The target was outer membrane protein PagN from Morganellaceae.

Target sequence: MKKIILTLSIISLIPSIALANESKSGVYVSAKMGASIQQMKGQFYPTFYTLEIGGDEVTFEKKLKGDNHRTAVFGAGLTLGYDFYEKFNLPVRTELDFTSRAKADYNYSGYDENFFPGNTTVKNKIELNTLMLNAYYDFKNSTDFTPYLSAGLGYAYISQKTSNIFKINVNSLTIPLWSRSHATNNFAWSAGTGIKYSINQDFSFDLSYKYLDAGQAEVYHFDSIGTEFNSKTKVRTHDIMLSATYHF

Starting minibinder sequence: GRRFIDPNGAEIIIKLVGYDEDQEKNYYLVTKRVFLPNGAVIIFEMDSEVTEEENEYIIKSLIEAGLIRPLN

In silico complex, binder last:
Amino acid sequence: MKKIILTLSIISLIPSIALANESKSGVYVSAKMGASIQQMKGQFYPTFYTLEIGGDEVTFEKKLKGDNHRTAVFGAGLTLGYDFYEKFNLPVRTELDFTSRAKADYNYSGYDENFFPGNTTVKNKIELNTLMLNAYYDFKNSTDFTPYLSAGLGYAYISQKTSNIFKINVNSLTIPLWSRSHATNNFAWSAGTGIKYSINQDFSFDLSYKYLDAGQAEVYHFDSIGTEFNSKTKVRTHDIMLSATYHF
Amino acid sequence: GRRFIDPNGAEIIIKLVGYDEDQEKNYYLVTKRVFLPNGAVIIFEMDSEVTEEENEYIIKSLIEAGLIRPLN
């Protein structure tokens, strides 16, 4: 009786294994959405002044620095990947991941009385889009929940629009100084963790966290004598995403 | 360039130095010279990228606020 029950159990599993093996290639596609908690820091705006003594000149640079800033924006993305477990029994996935994110505001001000008593304000709008090649290690178990770790490399496309205005304290006069737009392509890397919930053989949900370093965003400005300078911002994000996946 | 003086005796010069075709705005170099008692001069420079109409409005507003006055 025990040998018959065991034989029946093995027989009943074989067709299921064979059918699943024939119907699943390892290819998957996903759509994701969630929050991109962007962290921006290290931005500066250089100003210059010259001291003239006895015909000699020395030029000094003074930097207006922005504080660390965090803002959460909506993000959404599409992925195409391959799960090596189906055909090769390896708990590894690779995937191409495109993620788009809403524009984030990063503004900072400083008191400045060089010309007139007042405040200079630097306003930034930053849009981060990424194309990443991700690798996943799945911690397979007997449940429908699969924890994982991830790492990724790729490119960040960062669009930045920067405006500089000066507000004079007397009469609240506002002077627009300049406005510039620029796009930067950077190397990006990520590391993350998450949990995949397998609904059935075709569909899964996924809750992920990823830390992504997108490098620096830059906006170029030329002064009135042709000297180039730029506004730089380090861009990092904490992405919390909910995904739906179809497995071919 | 157009010359002005502030209430403390500093010289302010606003000079048209270029034109931005893409934004259809003028480049102005704004210079402030502060003359110190020991003979030293502190020179501040600032860029402004505005239309001619905006520049004239800003100058008029600075004069009306008593922050600058014309030389000449």
């Amino acid at each position: 009786m025990k040998k018959i029950i065991l034989t029946l159990s093995i027989i009943s599993l074989i067709p299921s294994i064979a059918l699943a093996n024939e119907s699943k290639s390892g290819v998957y596609v996903s759509a994701k959405m969630g929050a991109s908690i962007q962290q921006m820091k290290g931005q500066f705006y250089p100003t210059f002044y010259t001291l003239e003594i006895g015909g000699d000149e020395v030029t000094f640079e003074k930097k207006l620095k922005g504080d660390n800033h965090r803002t959460a924006v909506f993000g959404a993305g599409l992925t195409l990947g391959y799960d090596f477990y189906e055909k090769f029994n390896l708990p590894v996935r690779t995937e191409l991941d495109f993620t788009s994110r809403a524009k984030a505001d990063y503004n900072y001000s400083g008191y400045d009385e060089n010309f007139f008593p007042g405040n200079t304000t630097v306003k930034n709008k930053i849009e981060l889009n990424t194309l990443m090649l991700n690798a996943y290690y799945d911690f397979k178990n007997s449940t429908d929940f699969t924890p994982y770790l991830s790492a990724g490399l790729g490119y960040a496309y960062i669009s930045q629009k920067t405006s500089n205005i000066f507000k004079i304290n007397v009469n609240s006069l506002t002077i627009p100084l300049w406005s510039r737009s620029h796009a930067t392509n950077n190397f990006a890397w990520s590391a993350g963790t998450g949990i995949k919930y397998s609904i059935n053989q075709d569909f899964s949900f996924d809750l992920s966290y990823k830390y992504l370093d997108a490098g620096q965003a830059e906006v170029y400005h030329f002064d009135s004598i042709g000297t180039e300078f730029n506004s730089k911002t380090k861009v990092r994000t904490h992405d919390i995403m909910l995904s739906a996946t179809y497995h071919f | 360039g157009r010359r002005f003086i502030d209430p403390n005796g500093a010289e302010i010069i606003i000079k048209l130095v270029g034109y931005d075709e893409d934004q259809e705005k003028n480049y102005y170099l704004v210079t402030k010279r502060v003359f110190l008692p020991n003979g030293a001069v502190i020179i501040f420079e600032m860029d402004s990228e505005v239309t001619e109409e905006e520049n004239e409005y800003i100058i008029k507003s600075l004069i009306e606020a008593g922050l600058i006055r014309p030389l000449n």

All structures and binding outcomes described here came from computation, and none were measured experimentally.

## Variant 1: position 43

The first mutation was Ile43 to Thr in the binder's fourth strand, where the backbone hydrogen-bonded to that of target Thr50. Predicted binding was unchanged, and the starting sequence remained the working design. Threonine kept the bond, probably because it did not involve the side chain.

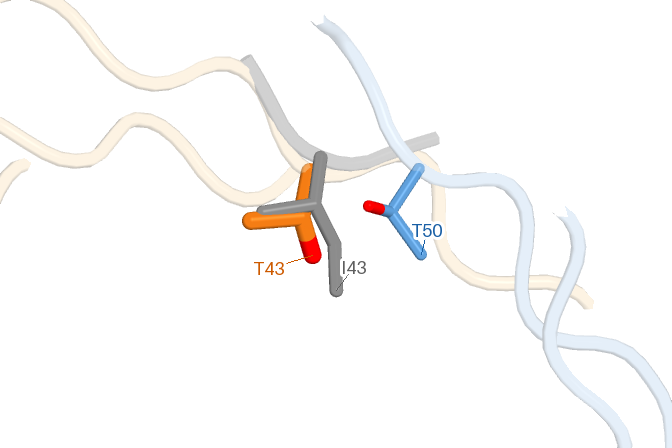
Binder Ile43 to Thr beside target Thr50, with the old side chain in gray, the new one in orange and the target in blue. Here and below, any dashes link polar atoms that lie close in one sampled model; the text counts only contacts that most of the models share.

## Variant 2: positions 42 and 61

Binder Ile42 to Val was paired with Ser61 to Ala. Ile42, in the fourth strand, grazed target Tyr49, Thr50 and Leu51, while Ser61, in the helix, rested against target Leu173. Predicted affinity stayed about level, so neither mutation was kept. Both new residues reproduced the old contacts, suggesting that the lost methyl and hydroxyl groups had contributed little.

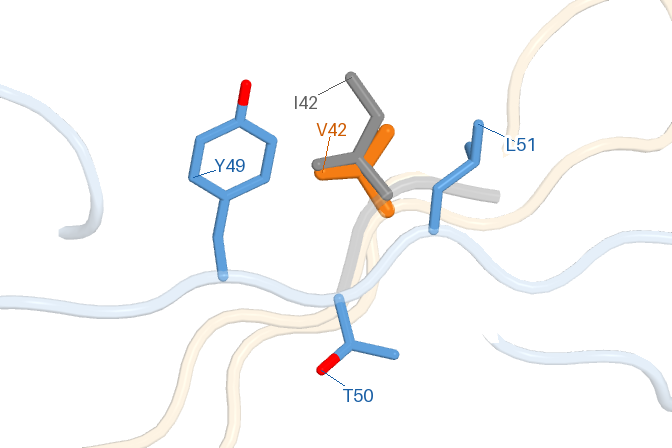
Binder Ile42 to Val with target Tyr49, Thr50 and Leu51.

## Variant 3: positions 28 and 44

This variant combined binder Tyr28 to His and Phe44 to Leu. Tyr28, in the third strand, had no stable target contact, whereas fourth-strand Phe44 lay against target Tyr49, Asn114 and Phe115. The predicted effect was neutral, and the working design stood. Leucine reached the same partners, so an aromatic ring seemed dispensable there. Contacts gained elsewhere with target Pro176 and Leu173 brought no evident benefit.

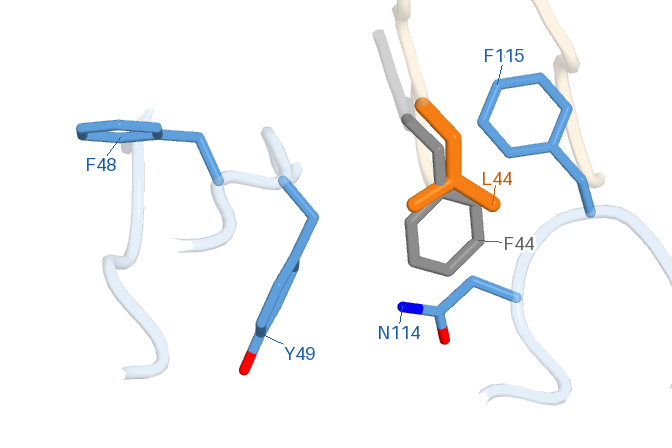
Binder Phe44 to Leu among target Phe48, Tyr49, Asn114 and Phe115.

## Variant 4: positions 42 and 67

Binder Ile42 to His came with Leu67 to Tyr. Ile42 brushed target residues 49 to 51, and Leu67, in a loop, leaned on target Phe116 and Ile168. Predicted binding was essentially unchanged, and the pair was set aside. The variant could not be placed reliably on the target, leaving it unclear how either ring fitted.

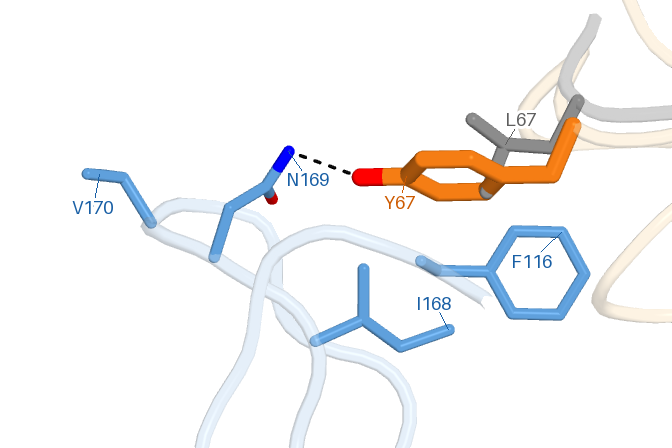
Binder Leu67 to Tyr near target Phe116, Ile168, Asn169 and Val170.

## Variant 5: positions 27 and 28

The binder's third strand received Tyr27 to Ala and Tyr28 to His. Tyr27 had hydrogen-bonded to target Arg180, while its neighbor had no lasting partner on the target. Predicted affinity was lower, and both mutations were dropped. No dependable binding geometry emerged, so the loss could not be pinned on that bond. Shrinking two adjacent aromatics, one to alanine, may have destabilized the strand.

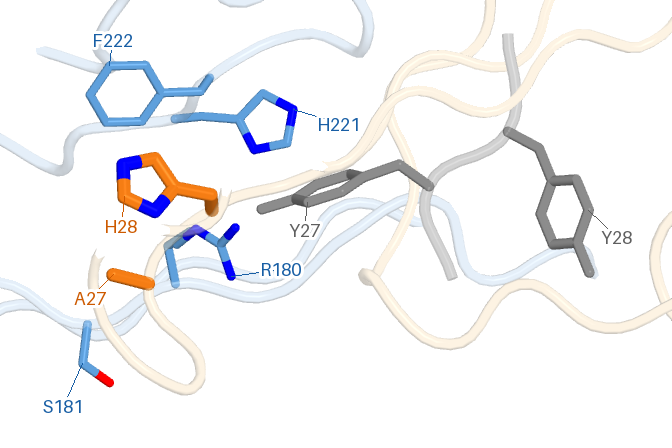
Binder Tyr27 to Ala and Tyr28 to His with target Arg180, Ser181, His221 and Phe222.

## Variant 6: positions 44 and 46

Phe44 to Tyr and Met46 to Leu altered the binder's fourth strand. Both original residues touched target Phe115, the phenylalanine also meeting target Tyr49 and Asn114, and the methionine target Leu177. There was little difference in predicted binding, and neither mutation was retained. These contacts all persisted, consistent with a patch that accepted similar, largely hydrophobic side chains.

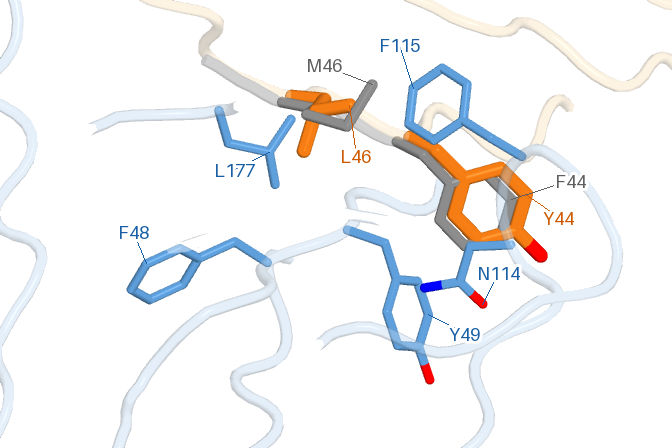
Binder Phe44 to Tyr and Met46 to Leu with target Phe48, Tyr49, Asn114, Phe115 and Leu177.

## Variant 7: positions 62 and 68

Binder Leu62 to Tyr, in the helix, accompanied Ile68 to Met, in the following loop. Both old side chains sat against target Phe116, and Leu62 also met target Leu173. The pair was predicted to diminish binding and was discarded. The modelled complex was too uncertain to show new contacts. Tyrosine may have been too bulky or polar for this hydrophobic site, although neither mutation was tested alone.

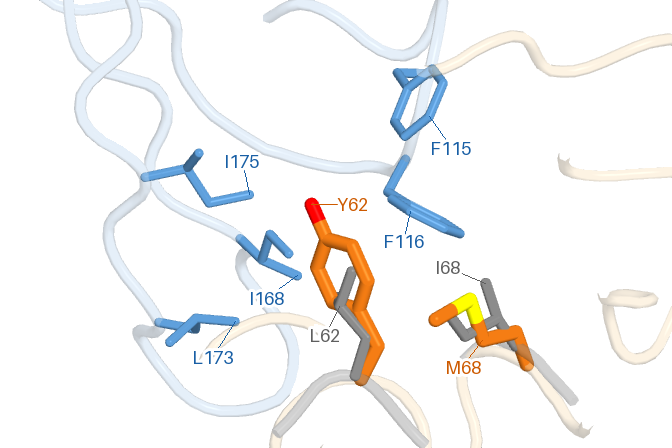
Binder Leu62 to Tyr and Ile68 to Met with target Phe115, Phe116, Ile168, Leu173 and Ile175.

## Variant 8: positions 42 and 62

Next came binder Ile42 to Trp and Leu62 to Met. Ile42 skimmed target residues 49 to 51, and Leu62 bridged target Phe116 and Leu173. Predicted affinity held steady, leaving the working design as it was. Tryptophan settled against target Tyr49, Thr50, Leu51 and Phe60, while methionine kept only target Phe116. A gain and a loss may have cancelled, or both may have mattered little.

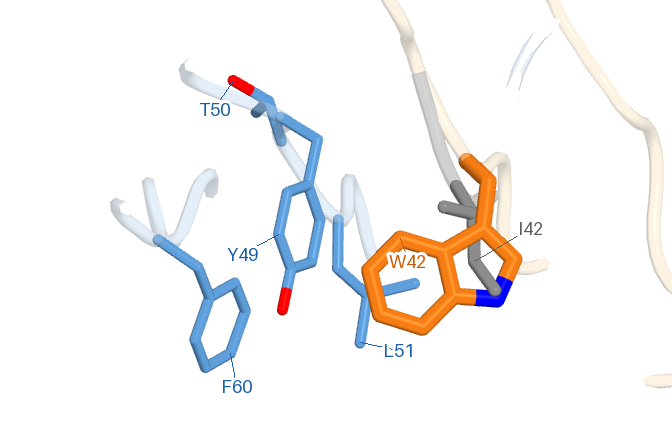
Binder Ile42 to Trp with target Tyr49, Thr50, Leu51 and Phe60.

## Variant 9: positions 40 and 46

Ala40 to Ser and Met46 to Asp both lay in the binder's fourth strand. Ala40 had marginal contact with target Leu51, Glu52 and Ile53, and Met46 pressed against target Phe115 and Leu177. The predicted effect was negative, so neither was carried forward. The binder's placement became uncertain. A carboxylate between hydrophobic residues was a plausible cause, though the serine could not be excluded.

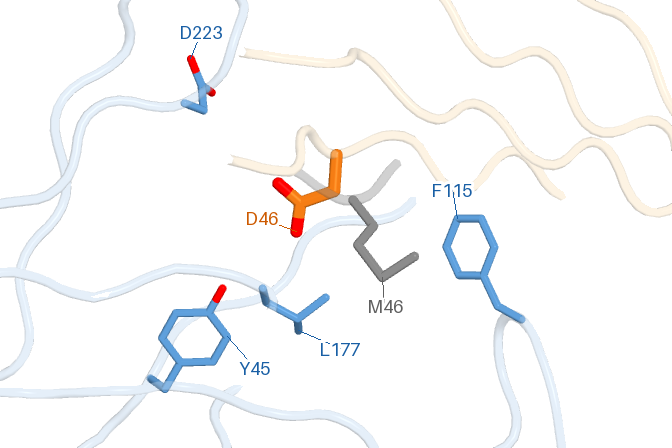
Binder Met46 to Asp with target Tyr45, Phe115, Leu177 and Asp223.

## Variant 10: position 68

The single mutation Ile68 to Lys replaced a binder loop residue that touched target Phe116. Predicted binding was reduced, and isoleucine stayed. No trustworthy arrangement of the complex was obtained, but a flexible, charged lysine probably covered the phenyl ring less well than a compact hydrophobic side chain.

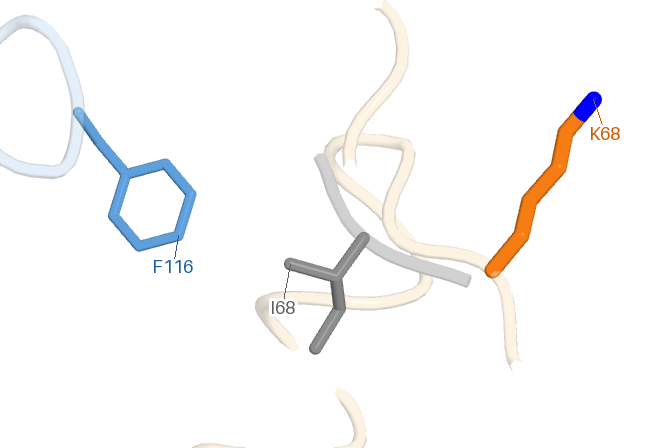
Binder Ile68 to Lys beside target Phe116.

## Variant 11: positions 45 and 67

Binder Glu45 to Asp was combined with Leu67 to Pro. Glu45, in the fourth strand, lightly touched target Phe48 and Phe115, while Leu67 rested on target Phe116 and Ile168. The variant had lower predicted affinity and was not kept. Its contacts could not be assigned with confidence. Proline may have distorted the loop and withdrawn hydrophobic surface, but its effect was not separated from the aspartate's.

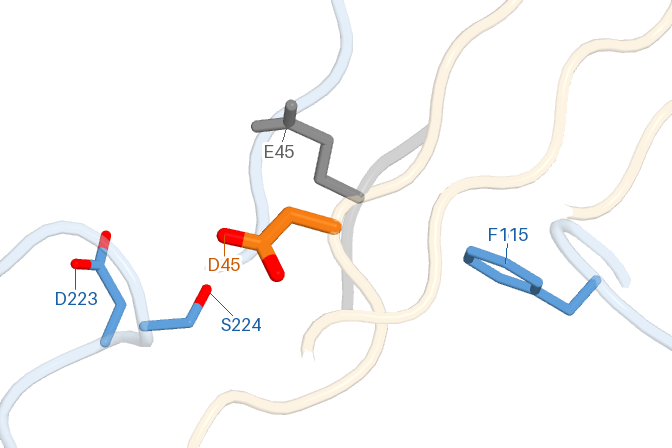
Binder Glu45 to Asp with target Phe115, Asp223 and Ser224.

## Variant 12: position 20

Asp20 to Arg reversed a charge in the binder's second strand, where aspartate formed a salt bridge with target Arg180. Predicted affinity was much higher, and this became the working design.

The new arginine lay against target Arg180 despite their like charges. Binder Ser48 and Glu49 gained hydrogen bonds to the backbone of target Pro176 and Ser179, respectively, and binder Asp47 no longer sat close to the negative charge of target Asp223. Local charge pairing did not explain the result. Arginines can stack, and the binder may have shifted into a better overall fit.

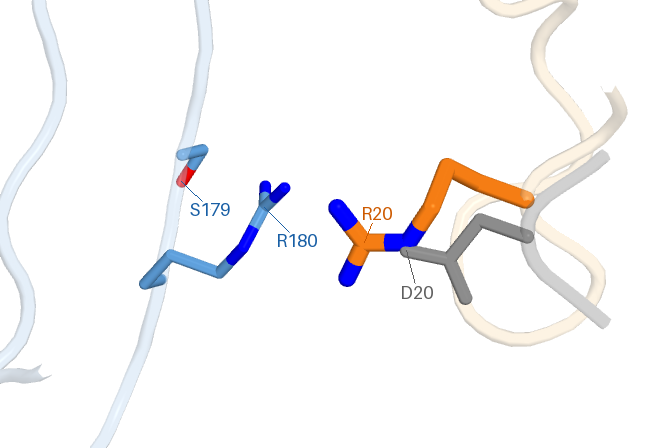
Binder Asp20 to Arg with target Ser179 and Arg180.

## Variant 13: position 62

Leu62 to Glu changed the binder helix residue that contacted target Phe116 and Leu173. The predicted effect was strongly negative, and the working design kept leucine. The complex could not be modelled reliably. Burying a charge against these nonpolar residues would likely have stripped it of water without offering a polar partner.

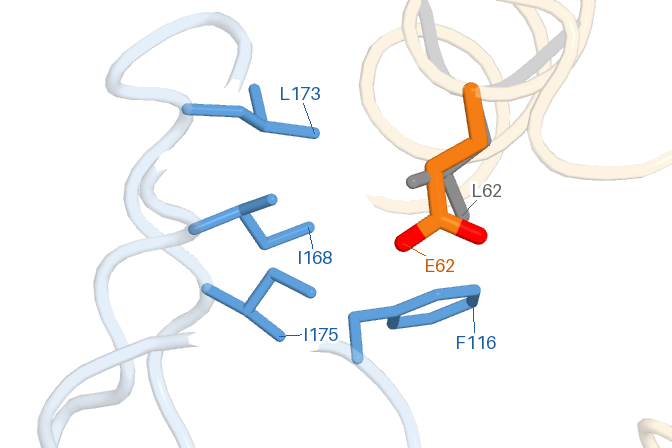
Binder Leu62 to Glu with target Phe116, Ile168, Leu173 and Ile175.

## Variant 14: positions 45 and 47

The binder's fourth strand received Glu45 to Arg and Asp47 to Glu. In the working design, Glu45 grazed target Phe115 and Ile225, while Asp47 touched target Asp223 and hydrogen-bonded to target Ser224. Together the mutations were predicted to boost binding, and both were carried forward.

Binder Arg45 made only light contact with target Phe48, Thr50, Phe115 and Ile225. Binder Glu47 kept the hydrogen bonds and also rested against target Ser224, though its charge approached that of target Asp223. Elsewhere, a hydrogen bond to target Asn171 appeared and one to target Pro176 was lost. Glutamate's longer reach or the strand's reduced negative charge may have helped, but neither was isolated.

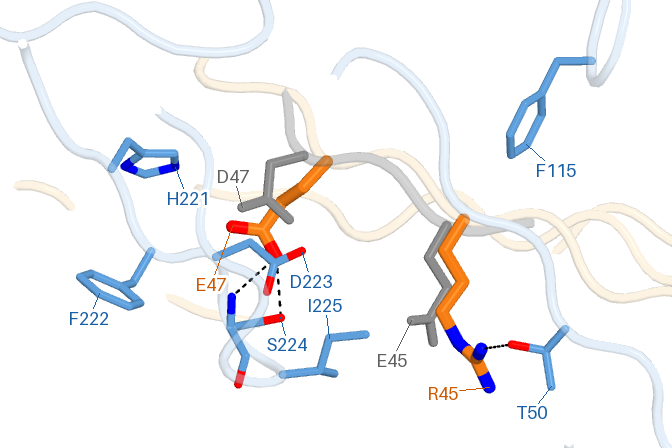
Binder Glu45 to Arg and Asp47 to Glu with target Thr50, Phe115 and His221 through Ile225.

## Variant 15: positions 27 and 42

Binder Tyr27 to Val was paired with Ile42 to Pro. Tyr27 hydrogen-bonded to target Arg180, and Ile42 brushed target residues 49 to 51. Predicted binding was improved, and both mutations entered the working design.

Valine had no persistent target contact, and proline only skimmed target Leu51 and Glu52. Binder Asp6 and Ile12 now met target Phe116 and Phe115, respectively, and binder Gln23 hydrogen-bonded to the backbone of target Ser179. Binder Val17 lost its contact with target Ser224, and binder Arg20 no longer lay against target Arg180. The benefit therefore seemed indirect and could not be assigned to either mutation. Valine suits strands better than alanine, which may partly explain the contrast with variant 5.

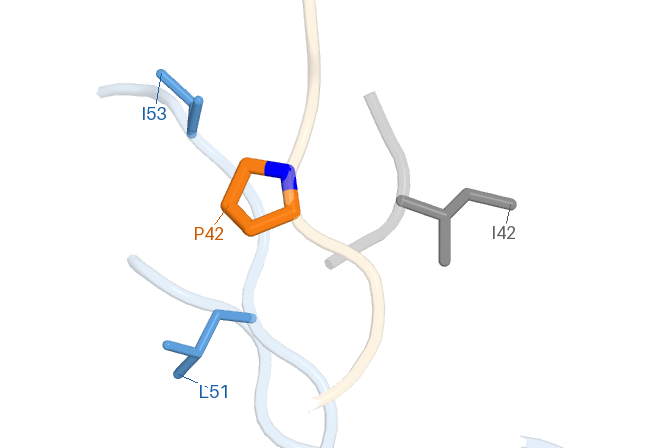
Binder Ile42 to Pro with target Leu51 and Ile53.

## The final design

Variant 15 was the best overall, with far higher predicted affinity than the start. It carried Asp20 to Arg, Tyr27 to Val, Ile42 to Pro, Glu45 to Arg and Asp47 to Glu.

Final sequence: GRRFIDPNGAEIIIKLVGYREDQEKNVYLVTKRVFLPNGAVPIFRMESEVTEEENEYIIKSLIEAGLIRPLN

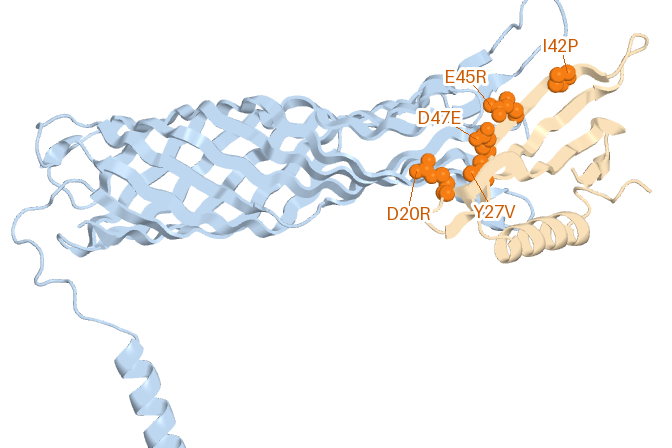
The final complex, with the target in pale blue, the binder in pale orange and side chains differing from the start as orange spheres.

## What the predictions favored

The predictions favored hydrophobic cover for target Phe115, Phe116, Ile168, Leu173, Ile175 and Leu177, supplied by binder residues including Phe44, Met46, Ile58, Leu62, Leu67 and Ile68. In paired mutations, binder position 44 tolerated Leu or Tyr, position 46 Leu, and position 62 Met.

Polar contacts bordered this surface. In the final model, binder Arg45 formed a salt bridge with target Asp223, binder Glu47 hydrogen-bonded to target Ser224, and binder Glu49 paired with the target backbone at Pro176 and Leu177 while forming a salt bridge with target Arg180. Arginine was strongly preferred to aspartate at binder position 20, and Val27 and Pro42 were favored as a pair despite little direct contact.

The clearest thing to avoid was charge at the binder's hydrophobic positions 62 and 68, and probably 46. Less certainly, since each came with a second mutation, the predictions also disfavored Tyr62, Pro67 and Ala27 in the binder.